Antibody Fv designs against a Pseudomonas DUF1654 domain-containing protein

The surface covered by the binder joined a helical stretch of the target, a Pseudomonas DUF1654 domain-containing protein, to neighbouring strands and their loops. Every structure and outcome here came from a computed prediction, and none from a laboratory measurement.

Target sequence: MRTSPSFSTTPPHTYERIGHRLRDLVSAPKAQRLQCVTVRRLKEEDPADWRRVINEIAGTAGVKVEDLGNEAYRIAWSDYCDY

Starting Fv: VH: QVQLPESGPRLVKPSETLSLTCSVSGESVGSSGVLWTWIRQHPGKGLEWIGNIIYNGRTYYSPSLKTRLTISIDTSKNQFYLRLNSATAADTAVYYCARFRIPDKEALDDDEDINVWGQGTTVTVSS VL: DIVMTQSPLSLPVTPGEPASISCRSSQSVLDSNGNSDLDWYLQKPGQSPQLLIYLASKRYSGVPDRFSGSGSGTYFTLKISRVEAEDVGVYYCMQDLRSPPTFGQGTKVEIK

This is the structural model for those sequences.
């Protein structure tokens, strides 16, 4: 008989949680067909960590980030990175 | 508000090309974040996804149709098009264009126009 | 292709009573964020399909609160708490987690 850890998950650093969430959104099949996704900061996500993740994504080669206002961004990527 | 009327010939002869136009108003077809989509509904049957195109011209096609299918986009006319070569009676259907996007479940009013369909146009493939 | 199977295919209803439609997918439509990419549409007679529910349970803007969606993964339910005459038509579920997007066969709801 095995009990899983049932009390709150050890709070991951909000920065890492944001990164994982956005990676999953980008990798979704519909987002891949669209070659973009719109993302928005969740209320529980730290604003400084949010901006840090967005800045790191914007610095990634082949990726464009557009500020839509209200803490929302459109992340778009190119399928010709294979030059 | 976004509207997507379909237009084109109602009757197509077997072996000829079925060609349709979706005329979009209320939004540019050059907008990112949108799948400009064709769907059809066969008589007395359900709905079948045909394919989509995005602002930069990239397409995704139904595997069953892709050898006969071309979808194209013209941002200057704010239109996108369906061409289905070598038509047969099995292509008789009501054809819809549609605007699909990924909703942001965390946004207060992000569900505007997320899956809007045109009124549909009937195409019959017959001698 | 993910096969979407609706039940029942025909649903005669009495106005004022509840109705329930199920949709089952041949593979999970649960994404890695915990959302199920499952839509419900109503096609009223002579009209194009219109969105009722998205992400399995989110009611589209302007849809009456008598409509609700539930379920996750492979089994989904659309409920109408009190059917009205204007609710007649064919209801479709659709998945777009995996390409190609696919629809259920439809459930025809009509007043008996």
């Amino acid at each position: 008989m095995r009990t899983s850890p049932s009390f709150s998950t050890t709070p991951p650093h909000t920065y890492e949680r944001i990164g994982h969430r956005l990676r999953d959104l980008v990798s979704a099949p519909k987002a891949q067909r669209l070659q973009c996704v719109t993302v928005r900061r969740l209320k529980e996500e730290d604003p400084a960590d949010w901006r840090r993740v967005i800045n790191e994504i914007a610095g990634t080669a082949g990726v464009k980030v557009e500020d839509l206002g209200n803490e929302a961004y459109r992340i778009a990527w190119s399928d010709y990175c294979d030059y | 508000q976004v509207q997507l009327p379909e237009s084109g010939p109602r009757l197509v002869k077997p072996s000829e090309t079925l060609s349709l136009t979706c005329s979009v108003s209320g939004e540019s077809v050059g907008s990112s974040g949108v799948l400009w989509t064709w769907i059809r509904q066969h008589p007395g049957k359900g709905l079948e996804w045909i394919g989509n195109i995005i602002y930069n011209g990239r397409t995704y096609y139904s595997p069953s149709l892709k050898t006969r299918l071309t979808i194209s986009i013209d941002t200057s006319k704010n239109q996108f098009y369906l061409r289905l070569n070598s038509a047969t009676a099995a292509d008789t259907a009501v054809y819809y264009c549609a605007r699909f996007r990924i909703p942001d479940k965390e946004a207060l009013d992000d569900d505007e126009d997320i899956n809007v369909w045109g009124q549909g146009t009937t195409v019959t493939v017959s001698s | 292709d993910i096969v979407m199977t609706q039940s029942p295919l025909s649903l005669p209803v009495t106005p004022g009573e509840p109705a329930s439609i199920s949709c089952r997918s041949s593979q999970s439509v649960l994404d890695s964020n915990g959302n199920s990419d499952l839509d419900w549409y109503l096609q009223k007679p002579g009209q194009s399909p219109q969105l009722l529910i998205y992400l399995a349970s989110k009611r589209y803007s302007g849809v009456p609160d008598r409509f609700s969606g539930s379920g996750s993964g492979t089994y989904f339910t659309l409920k109408i708490s009190r059917v009205e005459a204007e609710d007649v038509g064919v209801y479709y579920c659709m998945q777009d987690l995996r390409s190609p997007p696919t629809f259920g066969q439809g459930t025809k709801v009509e007043i008996k």

On the target, R21, L25 and the segment from P29 to L34 were helical, Q35 sat in a loop, and C36 to R40, K64 and R74 lay in strands. Numbering is sequential along each chain and follows no antibody scheme. Binder residues are marked VH or VL. The starting Fv, which had no reliable placement on the target, served as the running best at the outset.

Step 1. VL S32→D / VL P101→F, in CDR-L1 and CDR-L3, ranked lower than the start. The swaps added a negative charge to one loop and replaced a rigid proline with an aromatic residue in the other. Neither design docked convincingly, so no contact could explain the drop.

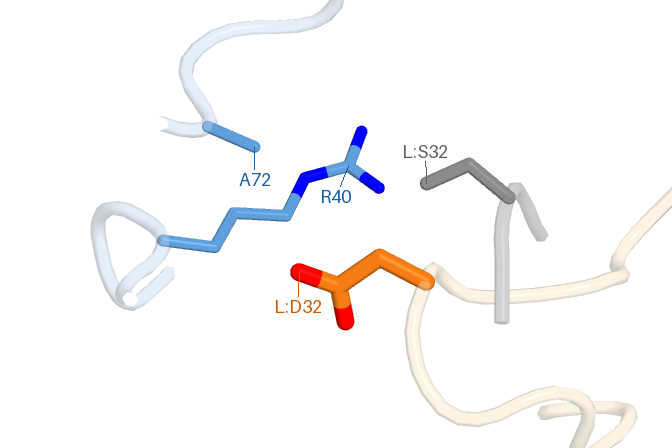
VL S32→D near target R40 and A72, with the old binder laid onto the new pose; in the close-ups, the old side chain is gray, the new one orange and the target blue. Throughout, dashed lines are the polar contacts of just the one model drawn; only those that persist from model to model count as bonds in the text.

Step 2. VH I102→V / VL N33→K, in CDR-H3 and CDR-L1, underperformed in silico. Valine shortened a branched hydrophobic side chain, and lysine put a long cation in place of a compact amide. The binder's position remained uncertain, and neither swap could be singled out.

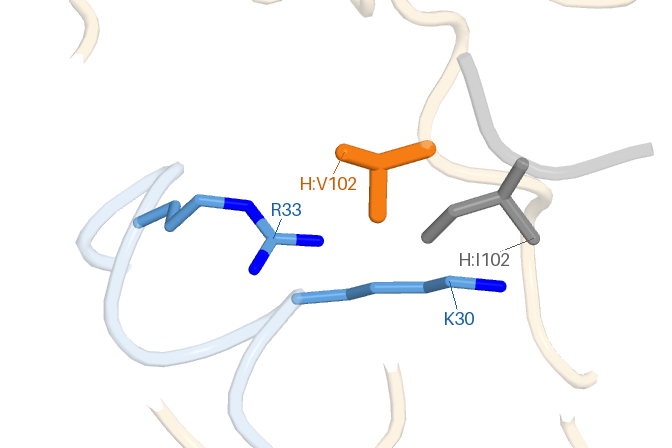
VH I102→V near target K30 and R33, with the old binder laid onto the new pose.

Step 3. VH D104→E / VL S99→Y, in CDR-H3 and CDR-L3, was predicted to be about neutral. One swap lengthened an acidic side chain and the other added an aromatic ring. With no dependable pose, this said little about either position, and the starting Fv remained the running best.

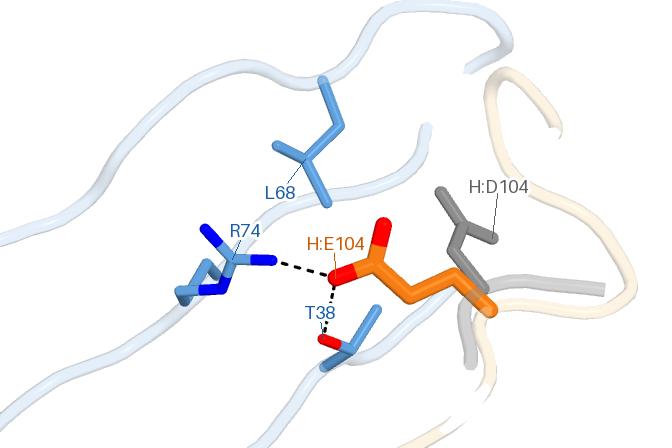
VH D104→E near target T38, L68 and R74, with the old binder laid onto the new pose.

Step 4. VH G33→E / VH L35→F, both in CDR-H1, was predicted to be deleterious. The loop exchanged a flexible glycine for an acid and gained bulk close by. Once again there was no trustworthy interface from which to tell the two effects apart.

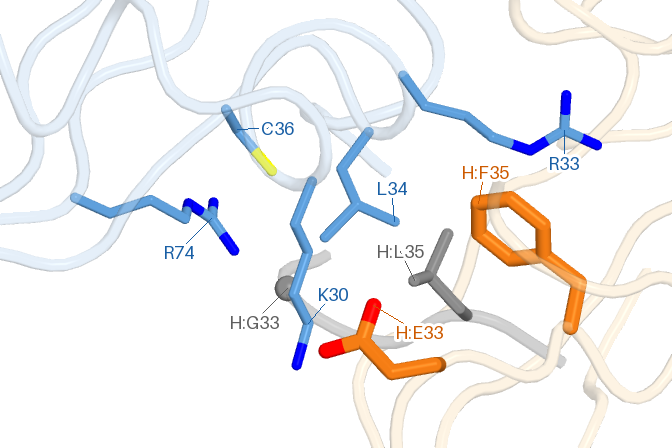
VH G33→E / VH L35→F with target K30, R33, L34, C36 and R74.

Step 5. VH G33→Y / VL S32→A, in CDR-H1 and CDR-L1, ranked higher and became the running best. The binder now had a well-defined pose. VH Y33 lay against target C36 and R74 on the strands, while VL A32 rested on target L25 in the helical region. A ring can pack along an arginine side chain, and a methyl group suits a leucine neighbour better than a hydroxyl does. The swaps may have anchored the Fv on both parts of the surface, though their separate shares were unknown.

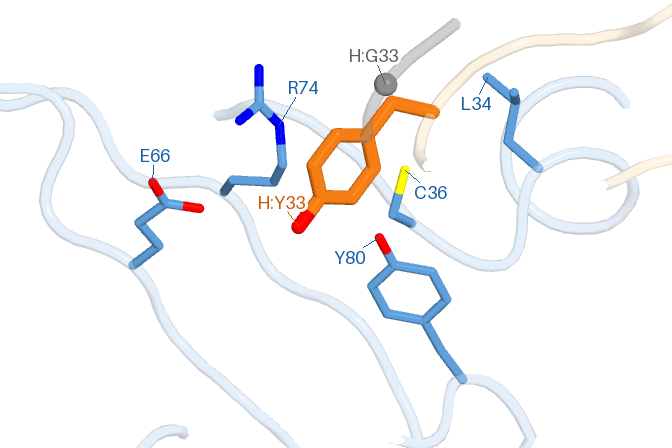
VH G33→Y with target L34, C36, E66, R74 and Y80.

Step 6. VH Y33→M / VH I102→Y left the ranking essentially unchanged and was not carried forward. VH M33 kept the packing on target C36 and R74, suggesting that a ring was not required there. VH I102 had touched target L34, and the larger tyrosine reached target K30 as well. The backbone of VH P103 gained a hydrogen bond to target T38, but VL D96 lost its salt bridge to target K30, so gains and losses may have cancelled.

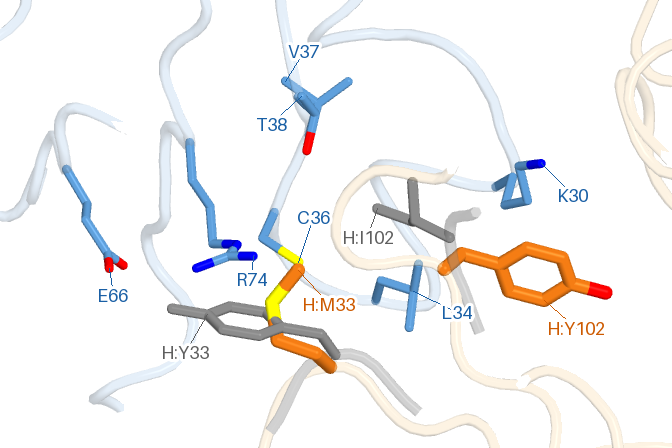
VH Y33→M / VH I102→Y with target K30, L34, C36, V37, T38, E66 and R74.

Step 7. VH I54→E / VH A107→I was predicted to destabilize the complex. In the running best, VH I54 in CDR-H2 packed against target Q35, and VH A107 in CDR-H3 made a backbone hydrogen bond to target R40. The variant could no longer be placed with confidence. A charge may have been a poor substitute at the packing contact, or the branched isoleucine may have disturbed the CDR-H3 backbone.

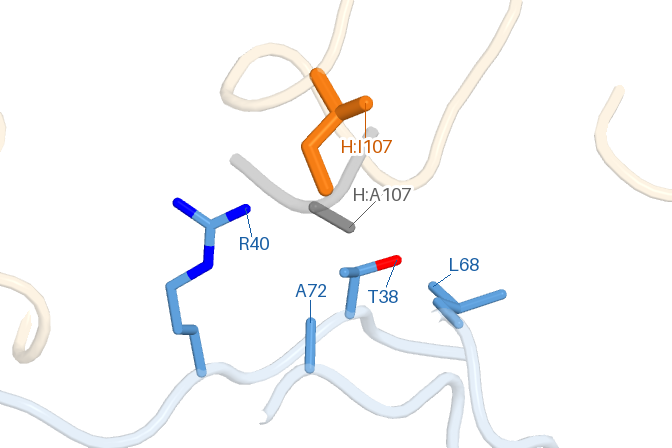
VH A107→I near target T38, R40, L68 and A72, with the variant laid onto the earlier design's pose.

Step 8. With VH S32→Y / VL D96→H, the design ranked far lower. VH S32 in CDR-H1 had lain against target Y80. VL D96 in CDR-L3 had packed on target K30 and formed salt bridges with both K30 and R33. Histidine cannot supply the negative charge that suits this basic patch, a plausible reason why the pose became unreliable. Crowding by the new tyrosine could also have contributed.

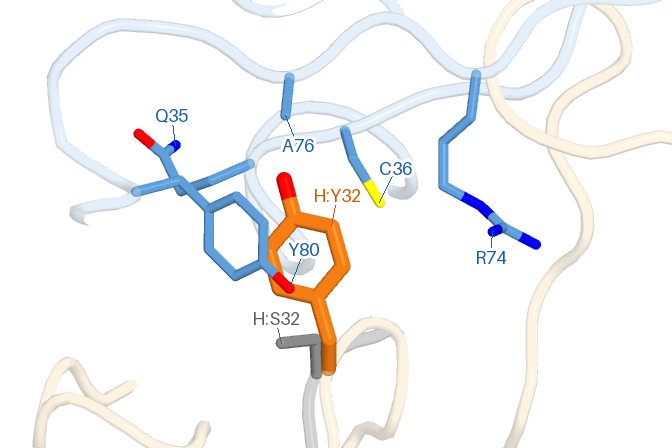
VH S32→Y near target Q35, C36, R74, A76 and Y80, with the variant laid onto the earlier design's pose.

Step 9. VH Y33→E / VH I102→L was predicted to bind far more tightly and became the running best. VH E33 kept the packing on target C36 and R74 and added a salt bridge to R74, despite lying near the like charge of target E66. Where isoleucine had met only target L34, VH L102 also packed on C36, V37 and R74. Leucine branches farther from the backbone, which probably fitted this patch better.

Neighbouring contacts shifted too. VH E106 gained a salt bridge to target R40 and packing on R40 and A72. The VH D104 salt bridge to target R74, the VH A107 hydrogen bond to target R40 and the VH R58 packing on target Q35 were lost. The gain belonged to the pair of swaps, and since VH E33 had also featured in step 4, its value may have depended on its surroundings.

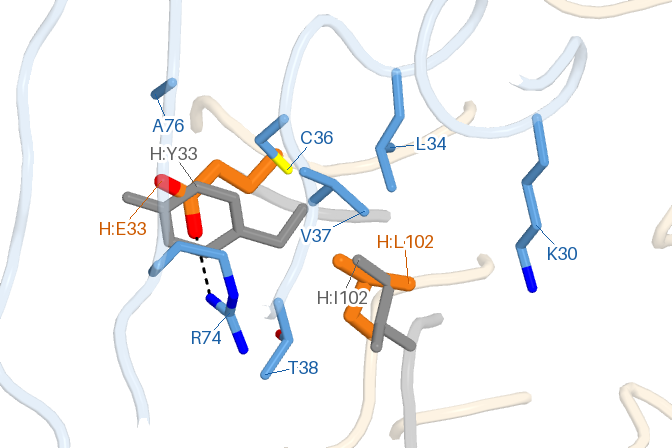
VH Y33→E / VH I102→L with target K30, L34, C36, V37, T38, R74 and A76.

Step 10. VH N56→T / VH L102→P was predicted to be strongly deleterious. VH N56 in CDR-H2 had hydrogen-bonded to target Q35, which the shorter threonine only grazed. Proline kept the contact with target L34 but gave up C36, V37 and R74. Hydrogen bonds from the VL A32 backbone to target R21 and from VL N33 to the target R40 backbone also disappeared, suggesting that the disturbance spread across the interface.

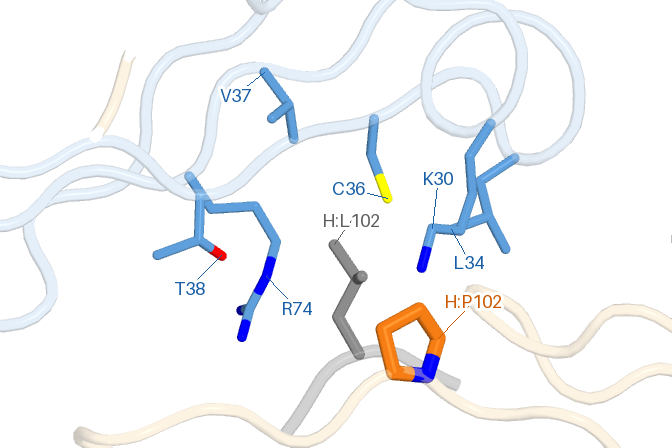
VH L102→P with target K30, L34, C36, V37, T38 and R74.

Step 11. VL A32→S / VL N33→K underperformed the running best by a wide margin in silico. Both CDR-L1 residues had packed on target L25. VL A32 had also made a backbone hydrogen bond to target R21, and VL N33 had hydrogen-bonded to the backbone of target T38 and R40. The variant had no credible pose. Lysine lacks the amide that can both donate and accept hydrogen bonds, and it would bring positive charge near target R21 and R40. That fitted step 2, though the return to serine may have mattered as well.

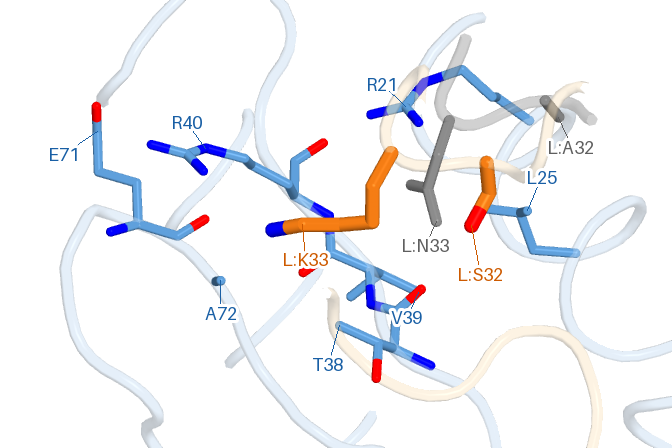
VL A32→S / VL N33→K near target R21, L25, T38, V39, R40, E71 and A72, with the variant laid onto the earlier design's pose.

Step 12. VH Y60→F / VL S99→Y was predicted to stabilize the complex and became the running best. Without its hydroxyl, VH F60 in CDR-H2 lost the hydrogen bond to the target Q32 backbone, along with the packing on Q32, but stayed against target R33. VL S99 had only brushed target P29 and R33, whereas VL Y99 packed on both. Aromatic rings sit well against proline and arginine, so the added packing was the likelier source of the gain, although it was not tested alone. The same VL swap had been part of the neutral step 3, when there was no settled pose for it to reinforce.

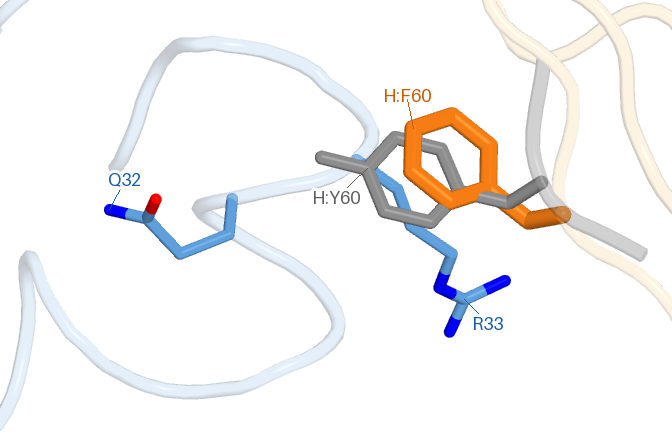
VH Y60→F with target Q32 and R33.

Step 13. For VL D37→S / VL Y99→N, predicted binding was much weaker. VL D37 in CDR-L1 had formed a salt bridge with target K30, and serine made no lasting contact. VL N99 still touched target P29 but traded packing on R33 for a hydrogen bond. VL D96 picked up a salt bridge to target K30, while VL N33 lost its hydrogen bond to target R21. The new polar contacts apparently did not make up for removing an acid and a ring.

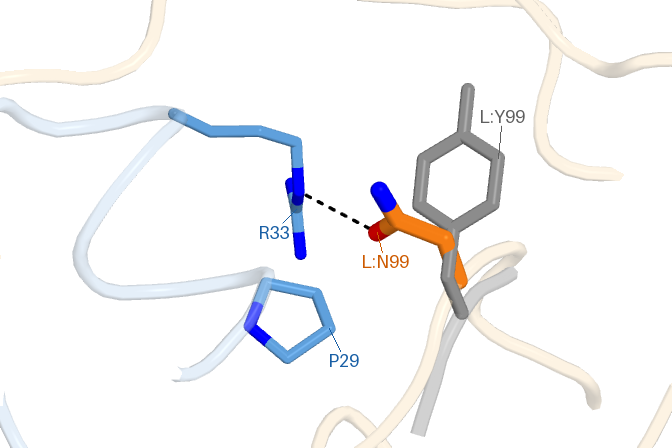
VL Y99→N with target P29 and R33.

Step 14. VH Y55→Q / VL Y99→F ranked about level with the running best, which stayed in place. VH Y55 in CDR-H2 had made only glancing contact with target Q35 and S78, and glutamine similarly skimmed Q35, although VH N56 lost its hydrogen bond to that residue. VL F99 packed on target P29 and R33 as tyrosine had, suggesting that the ring mattered more than the hydroxyl.

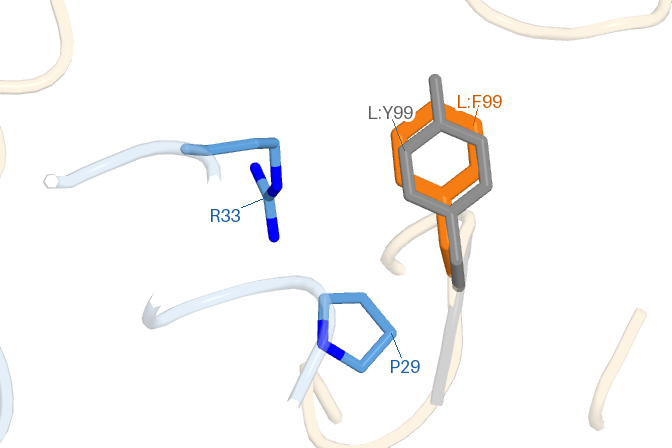
VL Y99→F with target P29 and R33.

Step 15. VH N52→T / VH K105→L was predicted to destabilize the complex severely. VH N52 in CDR-H2 had hydrogen-bonded to target R33, and threonine held no consistent contact. In CDR-H3, VH K105 had scarcely reached target L68, whereas leucine packed on target T38. The VH P103 backbone lost its hydrogen bond to target R74, and VL Y99 no longer packed on target R33. The looser hold on these arginines probably outweighed the new hydrophobic contact.

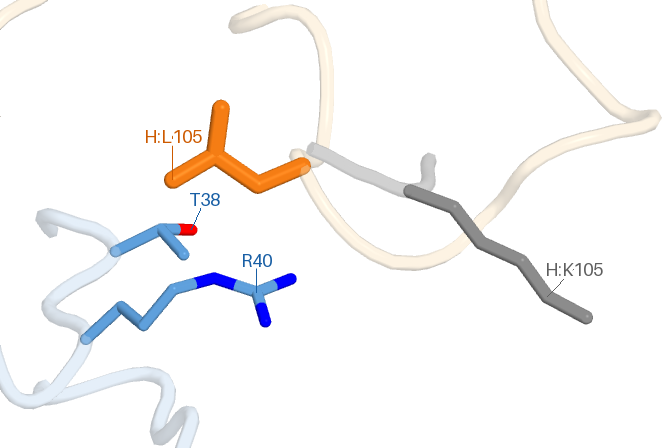
VH K105→L near target T38 and R40, with the old binder laid onto the new pose.

Step 16. VH E33→L / VL N33→F ranked far below the running best. VH E33 had packed on target C36 and formed salt bridges with K64 and R74. VL N33 had packed on target L25 and hydrogen-bonded to R21 and the backbone of T38 and R40. Neither hydrophobic replacement could make those polar bonds, and no reliable pose remained. Uncharged tyrosine and methionine had both supported a pose at VH position 33, so losing the VL asparagine may have been the more disruptive change.

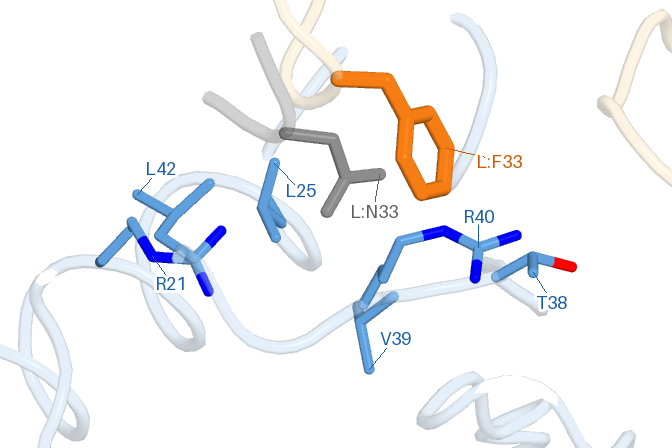
VL N33→F with target R21, L25, T38, V39, R40 and L42.

The overall best design came from step 12. It carried VH G33→E / VH Y60→F / VH I102→L / VL S32→A / VL S99→Y, ranked far higher than the start, and had a confidently predicted interface.

Final Fv: VH: QVQLPESGPRLVKPSETLSLTCSVSGESVGSSEVLWTWIRQHPGKGLEWIGNIIYNGRTFYSPSLKTRLTISIDTSKNQFYLRLNSATAADTAVYYCARFRLPDKEALDDDEDINVWGQGTTVTVSS VL: DIVMTQSPLSLPVTPGEPASISCRSSQSVLDANGNSDLDWYLQKPGQSPQLLIYLASKRYSGVPDRFSGSGSGTYFTLKISRVEAEDVGVYYCMQDLRYPPTFGQGTKVEIK

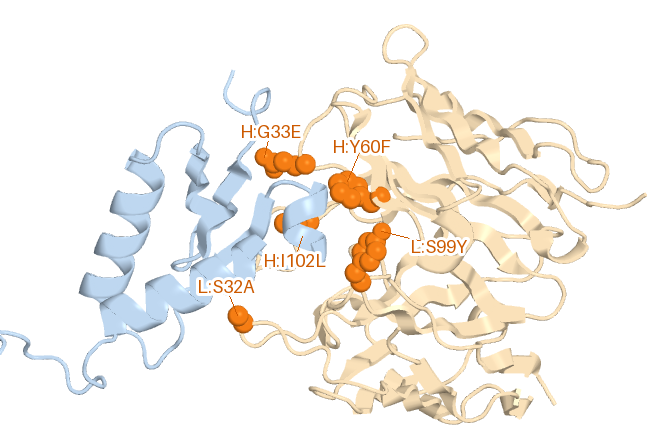
The whole final complex, with the target in pale blue, the binder in pale orange and the side chains that differ from the start as orange spheres.

For this target, the predictions favored acids facing its basic residues, with close packing alongside, though the paired swaps leave each single preference an inference. On the strands, this meant a glutamate at VH 33 for target K64 and R74, and a leucine at VH 102 against target L34, C36, V37 and R74. The backbone of VH P103 and D104 held target R74 as well. On the helical side, it meant VL D37 and D96 for target K30 and R33, an aromatic ring at VL 99 over target P29 and R33, and VH L35 and F60 also packing on R33.

Compact residues were favored for the remaining anchors: VL A32 against target L25, VL N33 linking target R21 to the backbone of T38 and R40, and VH N52 bonding to target R33. Target Q35 was met by packing from VH I54 and hydrogen bonds from VH N56 and R58, while VH 55 appeared more tolerant. The predictions argued against removing the acids, putting lysine or phenylalanine at VL 33, placing proline at VH 102, or replacing the CDR-H2 asparagines with threonine.